A protein surface that mixes greasy side chains with charged ones poses a chemical problem: a binder must shield the hydrocarbon from water without stranding polar groups. This site on SlmA, a bacterial nucleoid occlusion factor, presented such a mixture, mostly on helices.

Target sequence: MSKDKVSRKIQIMQTLASMLEDREPVKITTAELAKRTNITEAAIYRHFPSKRKIYQELVEFFEDSIFPRITSIKKDSPPEEVAGNIVMLVLTFCEKNKGISKILNREALSVDESKIENKVDLIFDRLALEIKQSFQNYEKETKKKLSLNANSASDLIVSCLEGQIQIFIRSKFKRDILQSWNEHWQIIKKAIFI

Starting nanobody: EVQLVESGGGLVQPGRSLTLSCAASGFPFFFYGFGWYRQAPGKQRELVAAIDFVKTKYIDSVRGRFTISRDNAKNSIYLQMNSLRPEDTALYYCARYDIFPLFGEDVEYWGQGTQVTVSS

The target offered nonpolar F61, I73, M88, L89 and F93 alongside basic R69 and K96 and acidic D76. Numbering here runs sequentially along each chain and follows no antibody scheme. All structures and outcomes were computed, and none was measured. Each set of binder mutations was made in, and compared with, the best sequence so far, called the working design.

## Design 1: CDR1 and CDR3

F31L/F100L/P101T amounted to a predicted upgrade to binding and became the working design. Binder F31 had lain against target I73, M88 and L89, with a backbone hydrogen bond to R69; L31 settled against target L89 and T92. Binder L100 kept the old ring's contacts with target R69, L89 and T92, gave up S65, I66 and F93, and added a backbone hydrogen bond to N97. Binder position 101 stayed peripheral. Leucines may have fitted this surface more easily than rigid rings, but no single mutation could be credited.

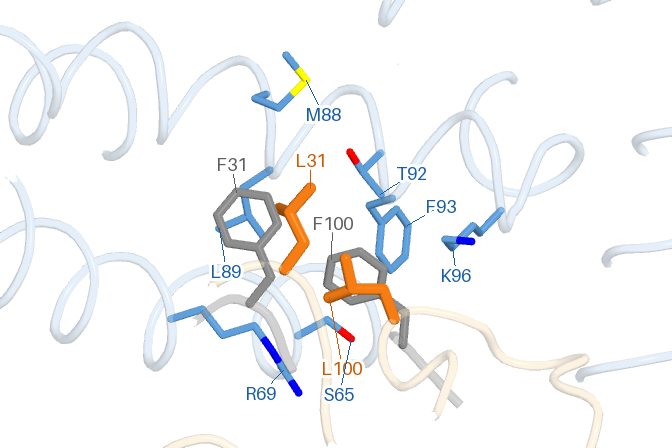
F100L and F31L near target R69, L89 and T92, with old side chains gray, new ones orange and target residues blue. These views use one predicted model apiece and draw its polar contacts as dashes; the text goes by what most predictions agree on, which may be fewer bonds.

## Design 2: position 103

F103G entered as a computed improvement and was carried forward. The phenylalanine had rested on target Q14 and A17, whereas glycine only grazed V6, I10 and Q14. Meanwhile, binder L100 gained contact with target K96. Removing the ring, or freeing the backbone, plausibly let CDR3 seat itself better.

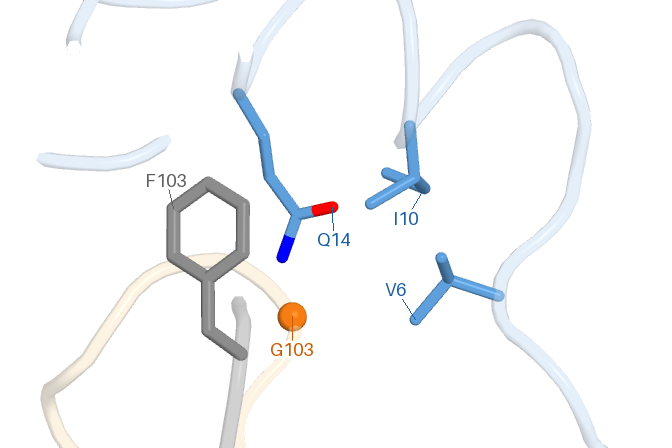
F103G near target V6, I10 and Q14, with the old binder overlaid on the new pose.

## Design 3: relocating a charge

In the presence of L100D/E108Q, modelled binding appeared greatly diminished. Binder D100 formed a salt bridge with target R69 and a hydrogen bond to S65, but abandoned leucine's contacts with L89, T92 and K96. Binder Q108 lost the glutamate's salt bridge to target K96. Stripping water from a carboxylate is costly, and the new polar bonds probably failed to repay that cost and the lost contacts.

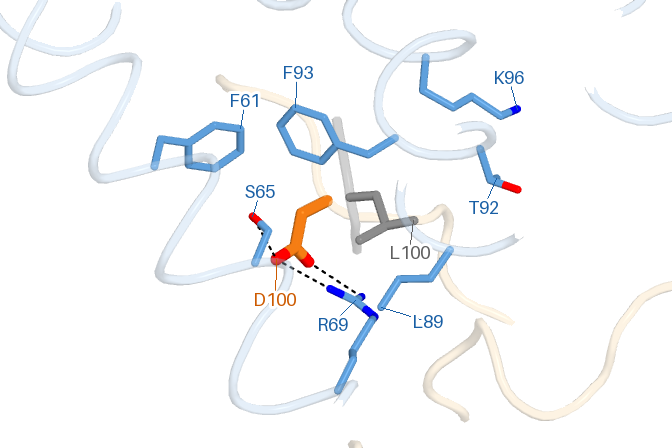
L100D among target S65, R69, L89 and T92.

## Design 4: positions 53 and 99

F53S/I99L was expected to leave the complex about as strong, and it was not kept. Binder position 53 traded ring contact with target R69 for a backbone hydrogen bond to S72. Binder L99 merely brushed target R69, which isoleucine had held through packing and a backbone hydrogen bond. Gains and losses may have cancelled, or these contacts may have mattered little.

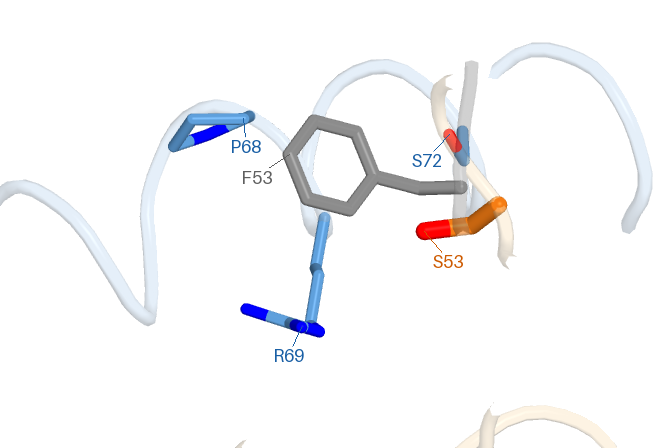
F53S beside target P68, R69 and S72.

## Design 5: positions 101 and 108

Carrying T101I/E108D, the modelled complex appeared less stable than the working design. Binder I101 leaned on target K96 more than threonine had, but the salt bridge from binder E108 to that lysine disappeared. Aspartate keeps the charge with one methylene less, so insufficient reach was a likely explanation, although the two mutations were not separated.

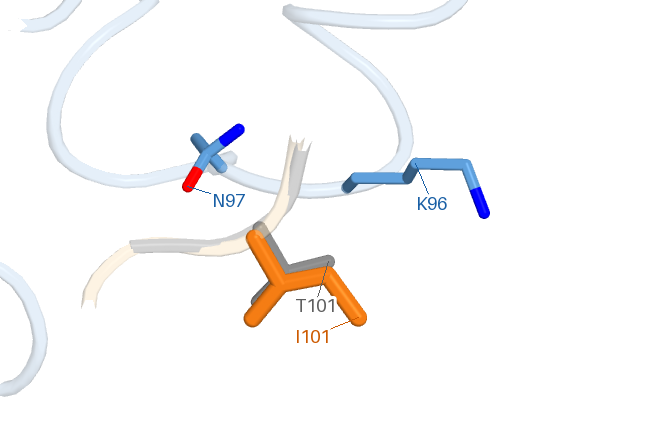
T101I beside target K96 and N97.

## Design 6: position 54

V54Q could be regarded as neutral for predicted binding, and the working design stood. Valine had made no consistent contact, and glutamine only skimmed target P68. This binder position probably remained exposed enough to accept either side chain.

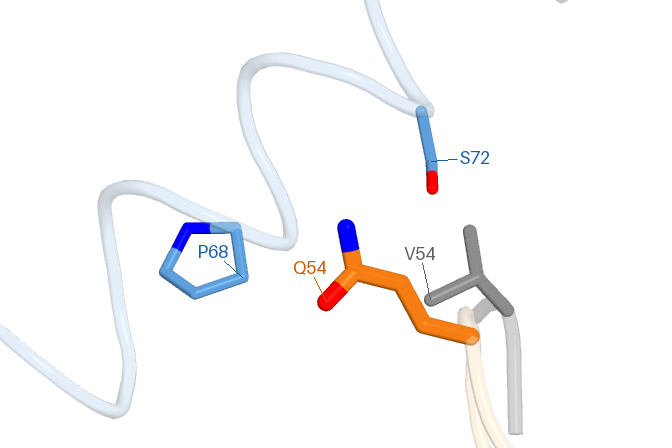
V54Q near target P68 and S72.

## Design 7: a phenol and an amide

L31Y/L100N registered as a large computed regression. Both binder leucines had covered target L89 and T92, but the mutant could not be placed reliably, so no new contacts could explain the result. Extra bulk at binder position 31 or polarity at 100 may have disrupted the fit.

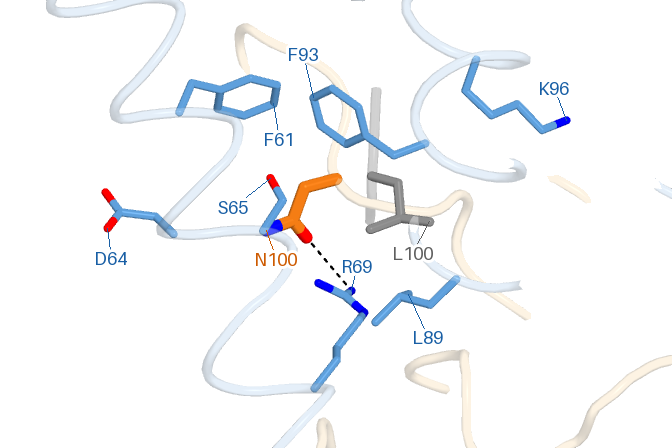
L100N with target S65, R69, L89 and F93.

## Design 8: position 30

With F30L present, predicted binding appeared diminished. The binder's ring had spanned target I73, N85 and M88, while leucine made only glancing contact with D76, S77 and N85. This lone mutation suggested that hydrophobicity was not enough here: the patch seemed to need phenylalanine's reach and broad face.

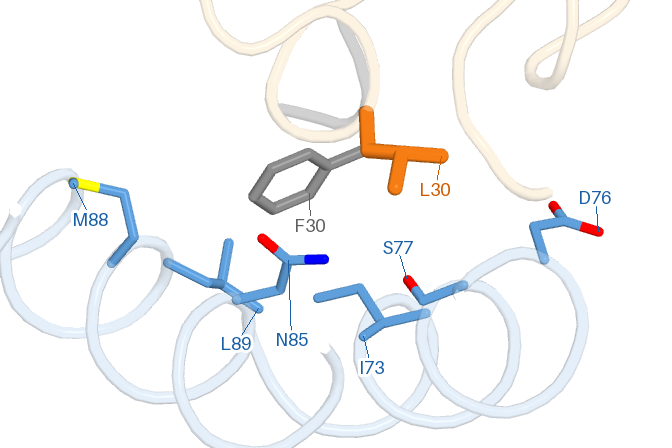
F30L near target I73, N85 and M88.

## Design 9: CDR1 and CDR2

F30I/D52E was expected to weaken the complex. Binder I30 met target I73 and D76 but left N85 and M88, and neighboring binder L31 slipped off target T92. Binder E52 made a salt bridge to target R69, which aspartate had scarcely reached. That gain apparently could not offset losing the ring, in keeping with F30L.

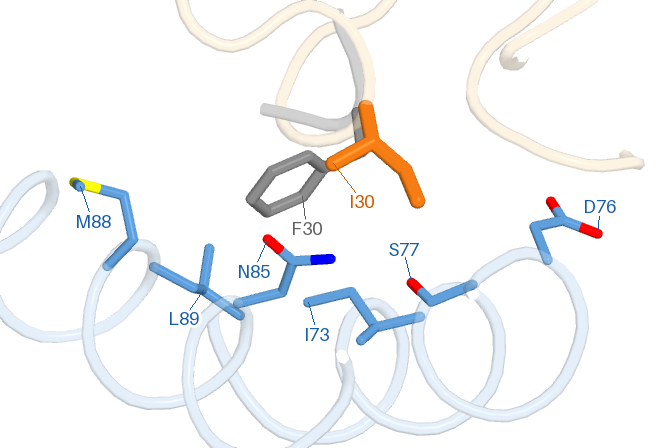
F30I near target I73, D76, N85 and M88.

## Design 10: two longer side chains

With D98E/G103R, the computed complex looked less stable than the working design. Binder E98 preserved aspartate's packing and salt bridge with target K96, and R103, like glycine, hardly engaged target Q14. Elsewhere, binder L102 lost its backbone hydrogen bond to target N97, and binder E108 its salt bridge to target K96. Either larger residue might have shifted the loop.

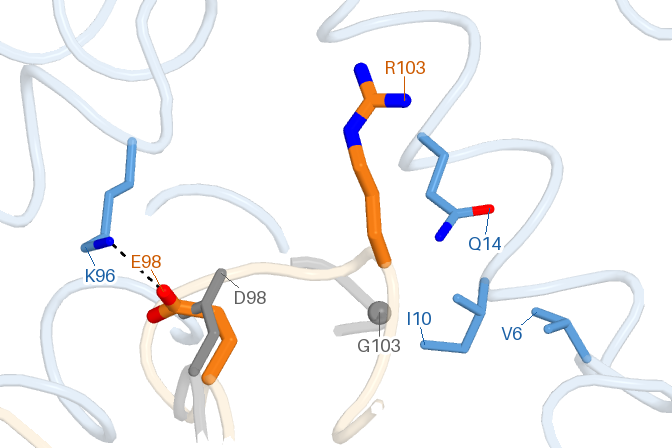
D98E and G103R with target I10, Q14 and K96.

## Design 11: CDR2 and CDR3

D52E/L102P/G103R amounted to a severe downgrade in predicted binding. Binder L102 had nestled against target M13, Q14 and F61, with backbone hydrogen bonds to Q14 and N97. The mutant gave no trustworthy arrangement to inspect. Proline, which lacks an amide hydrogen and constrains the backbone, was a reasonable suspect, though both other mutations had also appeared in losing designs.

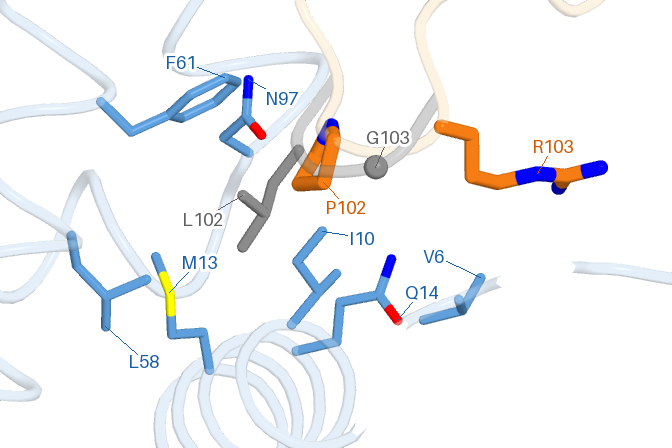
L102P and G103R with target M13, Q14, F61 and N97.

## Design 12: positions 31 and 100

L31N/L100H came out as a large predicted step back from the working design. Binder N31 retained contact with target L89 and T92 and added a hydrogen bond to T92. Binder H100 lay against target F93 and K96, leaving R69, L89 and T92, while binder R96 came close to the like charge of target K96. Polar groups on a largely nonpolar patch, together with that repulsion, probably outweighed the extra bond.

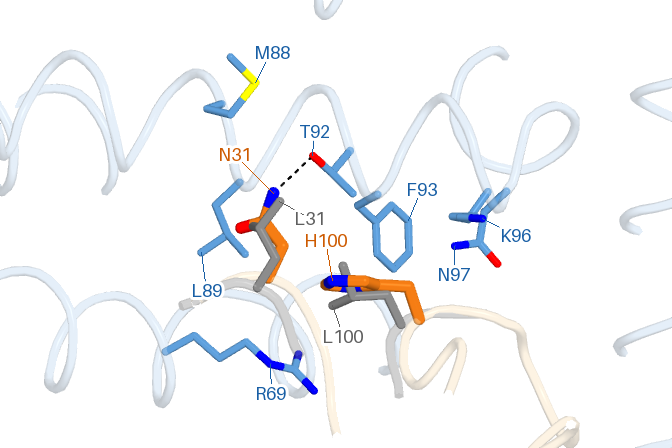
L100H and L31N among target L89, T92, F93 and K96.

## Design 13: position 102

In the presence of L102W, computed binding fell sharply. Leucine had fitted against target M13, Q14 and F61; with tryptophan, the binder's placement was too uncertain to read contacts from. Since nothing else was mutated, the result pointed to limited room for an indole ring.

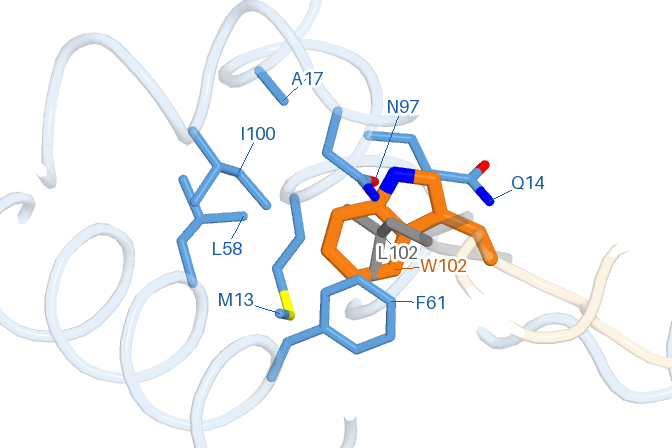
L102W with target M13, Q14, L58 and F61.

## Design 14: along CDR3

T101N/G103F/E108L was expected to loosen the complex. Binder N101 pressed closer to target K96, and the restored F103 again met target Q14, but L108 could not replace the salt bridge to target K96. The outcome agreed with the earlier preference for binder G103 and with a useful role for E108, without separating them.

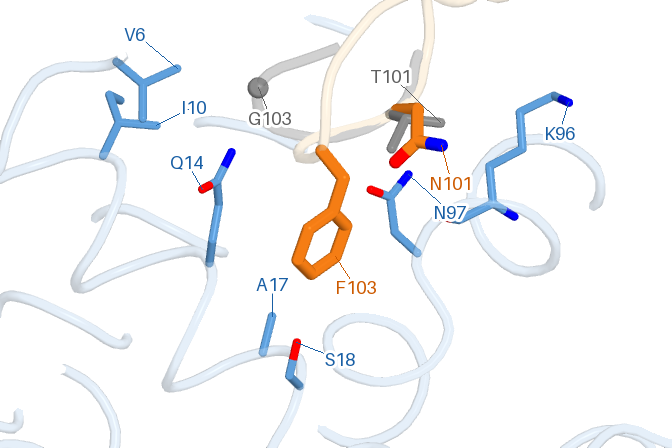
G103F and T101N with target Q14, A17, K96 and N97.

## Design 15: positions 32 and 53

Carrying Y32W/F53D, the modelled complex appeared more stable, and this became the working design. Binder W32 rested against target K96, which tyrosine had only grazed. Binder D53 kept contact with target R69 and added S72, while binder F30 lost target M88. An indole can cover a lysine's hydrocarbon stem, and an acid suits an arginine's surroundings, although D53 showed no salt bridge. Either mutation could have supplied the gain.

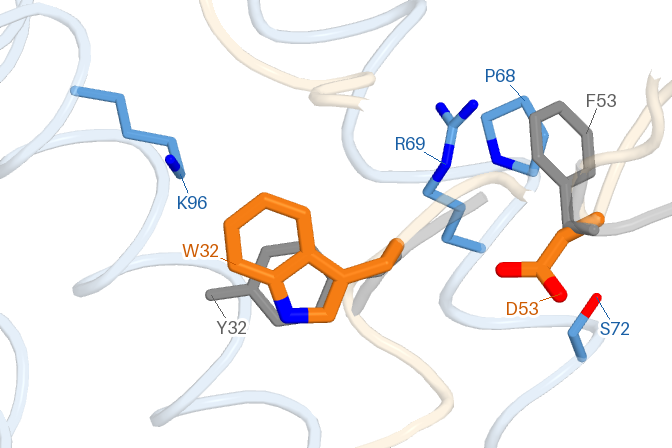
F53D and Y32W with target R69, S72 and K96.

## Design 16: positions 99 and 101

I99L/T101G counted as a predicted downgrade to binding and was dropped. Binder position 99 still met target R69, position 101 stayed marginal, and binder L100 exchanged target K96 for F93. These small shifts did not clearly explain the loss. Because I99L had appeared in a neutral design, added flexibility from glycine was one possibility.

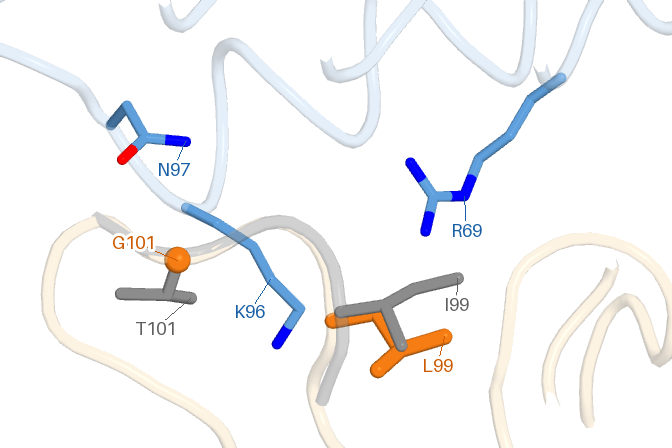
T101G and I99L near target R69, K96 and N97.

## What the predictions favored

The best design overall was design 15, which combined F31L/Y32W/F53D/F100L/P101T/F103G. It was predicted to bind far better than the starting nanobody, with a confidently modelled interface.

Final sequence: EVQLVESGGGLVQPGRSLTLSCAASGFPFFLWGFGWYRQAPGKQRELVAAIDDVKTKYIDSVRGRFTISRDNAKNSIYLQMNSLRPEDTALYYCARYDILTLGGEDVEYWGQGTQVTVSS

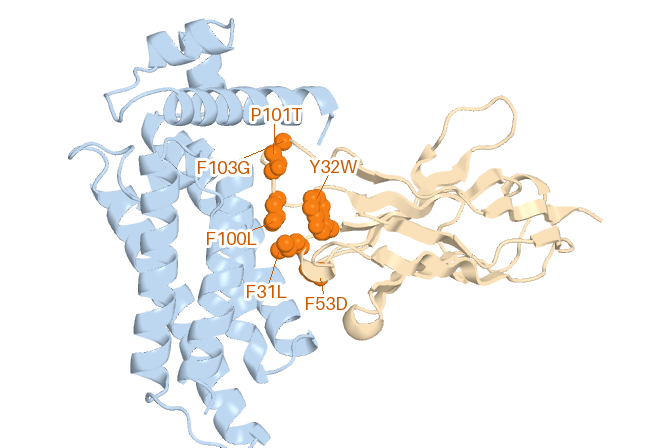
The final complex, with the target pale blue, the binder pale orange and side chains that differ from the start as orange spheres.

The predictions favored nonpolar binder residues of particular sizes: aromatic F30 against target I73 and N85, leucines at 31 and 100 over target L89 and T92, and L102 against target M13, Q14 and F61. Backbone hydrogen bonds tied CDR3 to target Q14 and N97, and glycine was preferred at binder position 103.

Around this core, the favored design met the target's basic residues with acids and flanking side chains. Binder D52, D53 and I99 surrounded target R69, while binder D98 and W32 engaged target K96. Binder E108 seemed worth retaining, though it was never mutated alone and its salt bridge was not among the final contacts.

The changes to avoid in the binder were aliphatic replacements for F30, a bulky ring at 102 or 103 and, judging from combined mutations, proline at 102 or polar residues at 31 and 100. A new salt bridge or hydrogen bond did not rescue predicted binding in designs that replaced the core's nonpolar side chains with polar or smaller ones.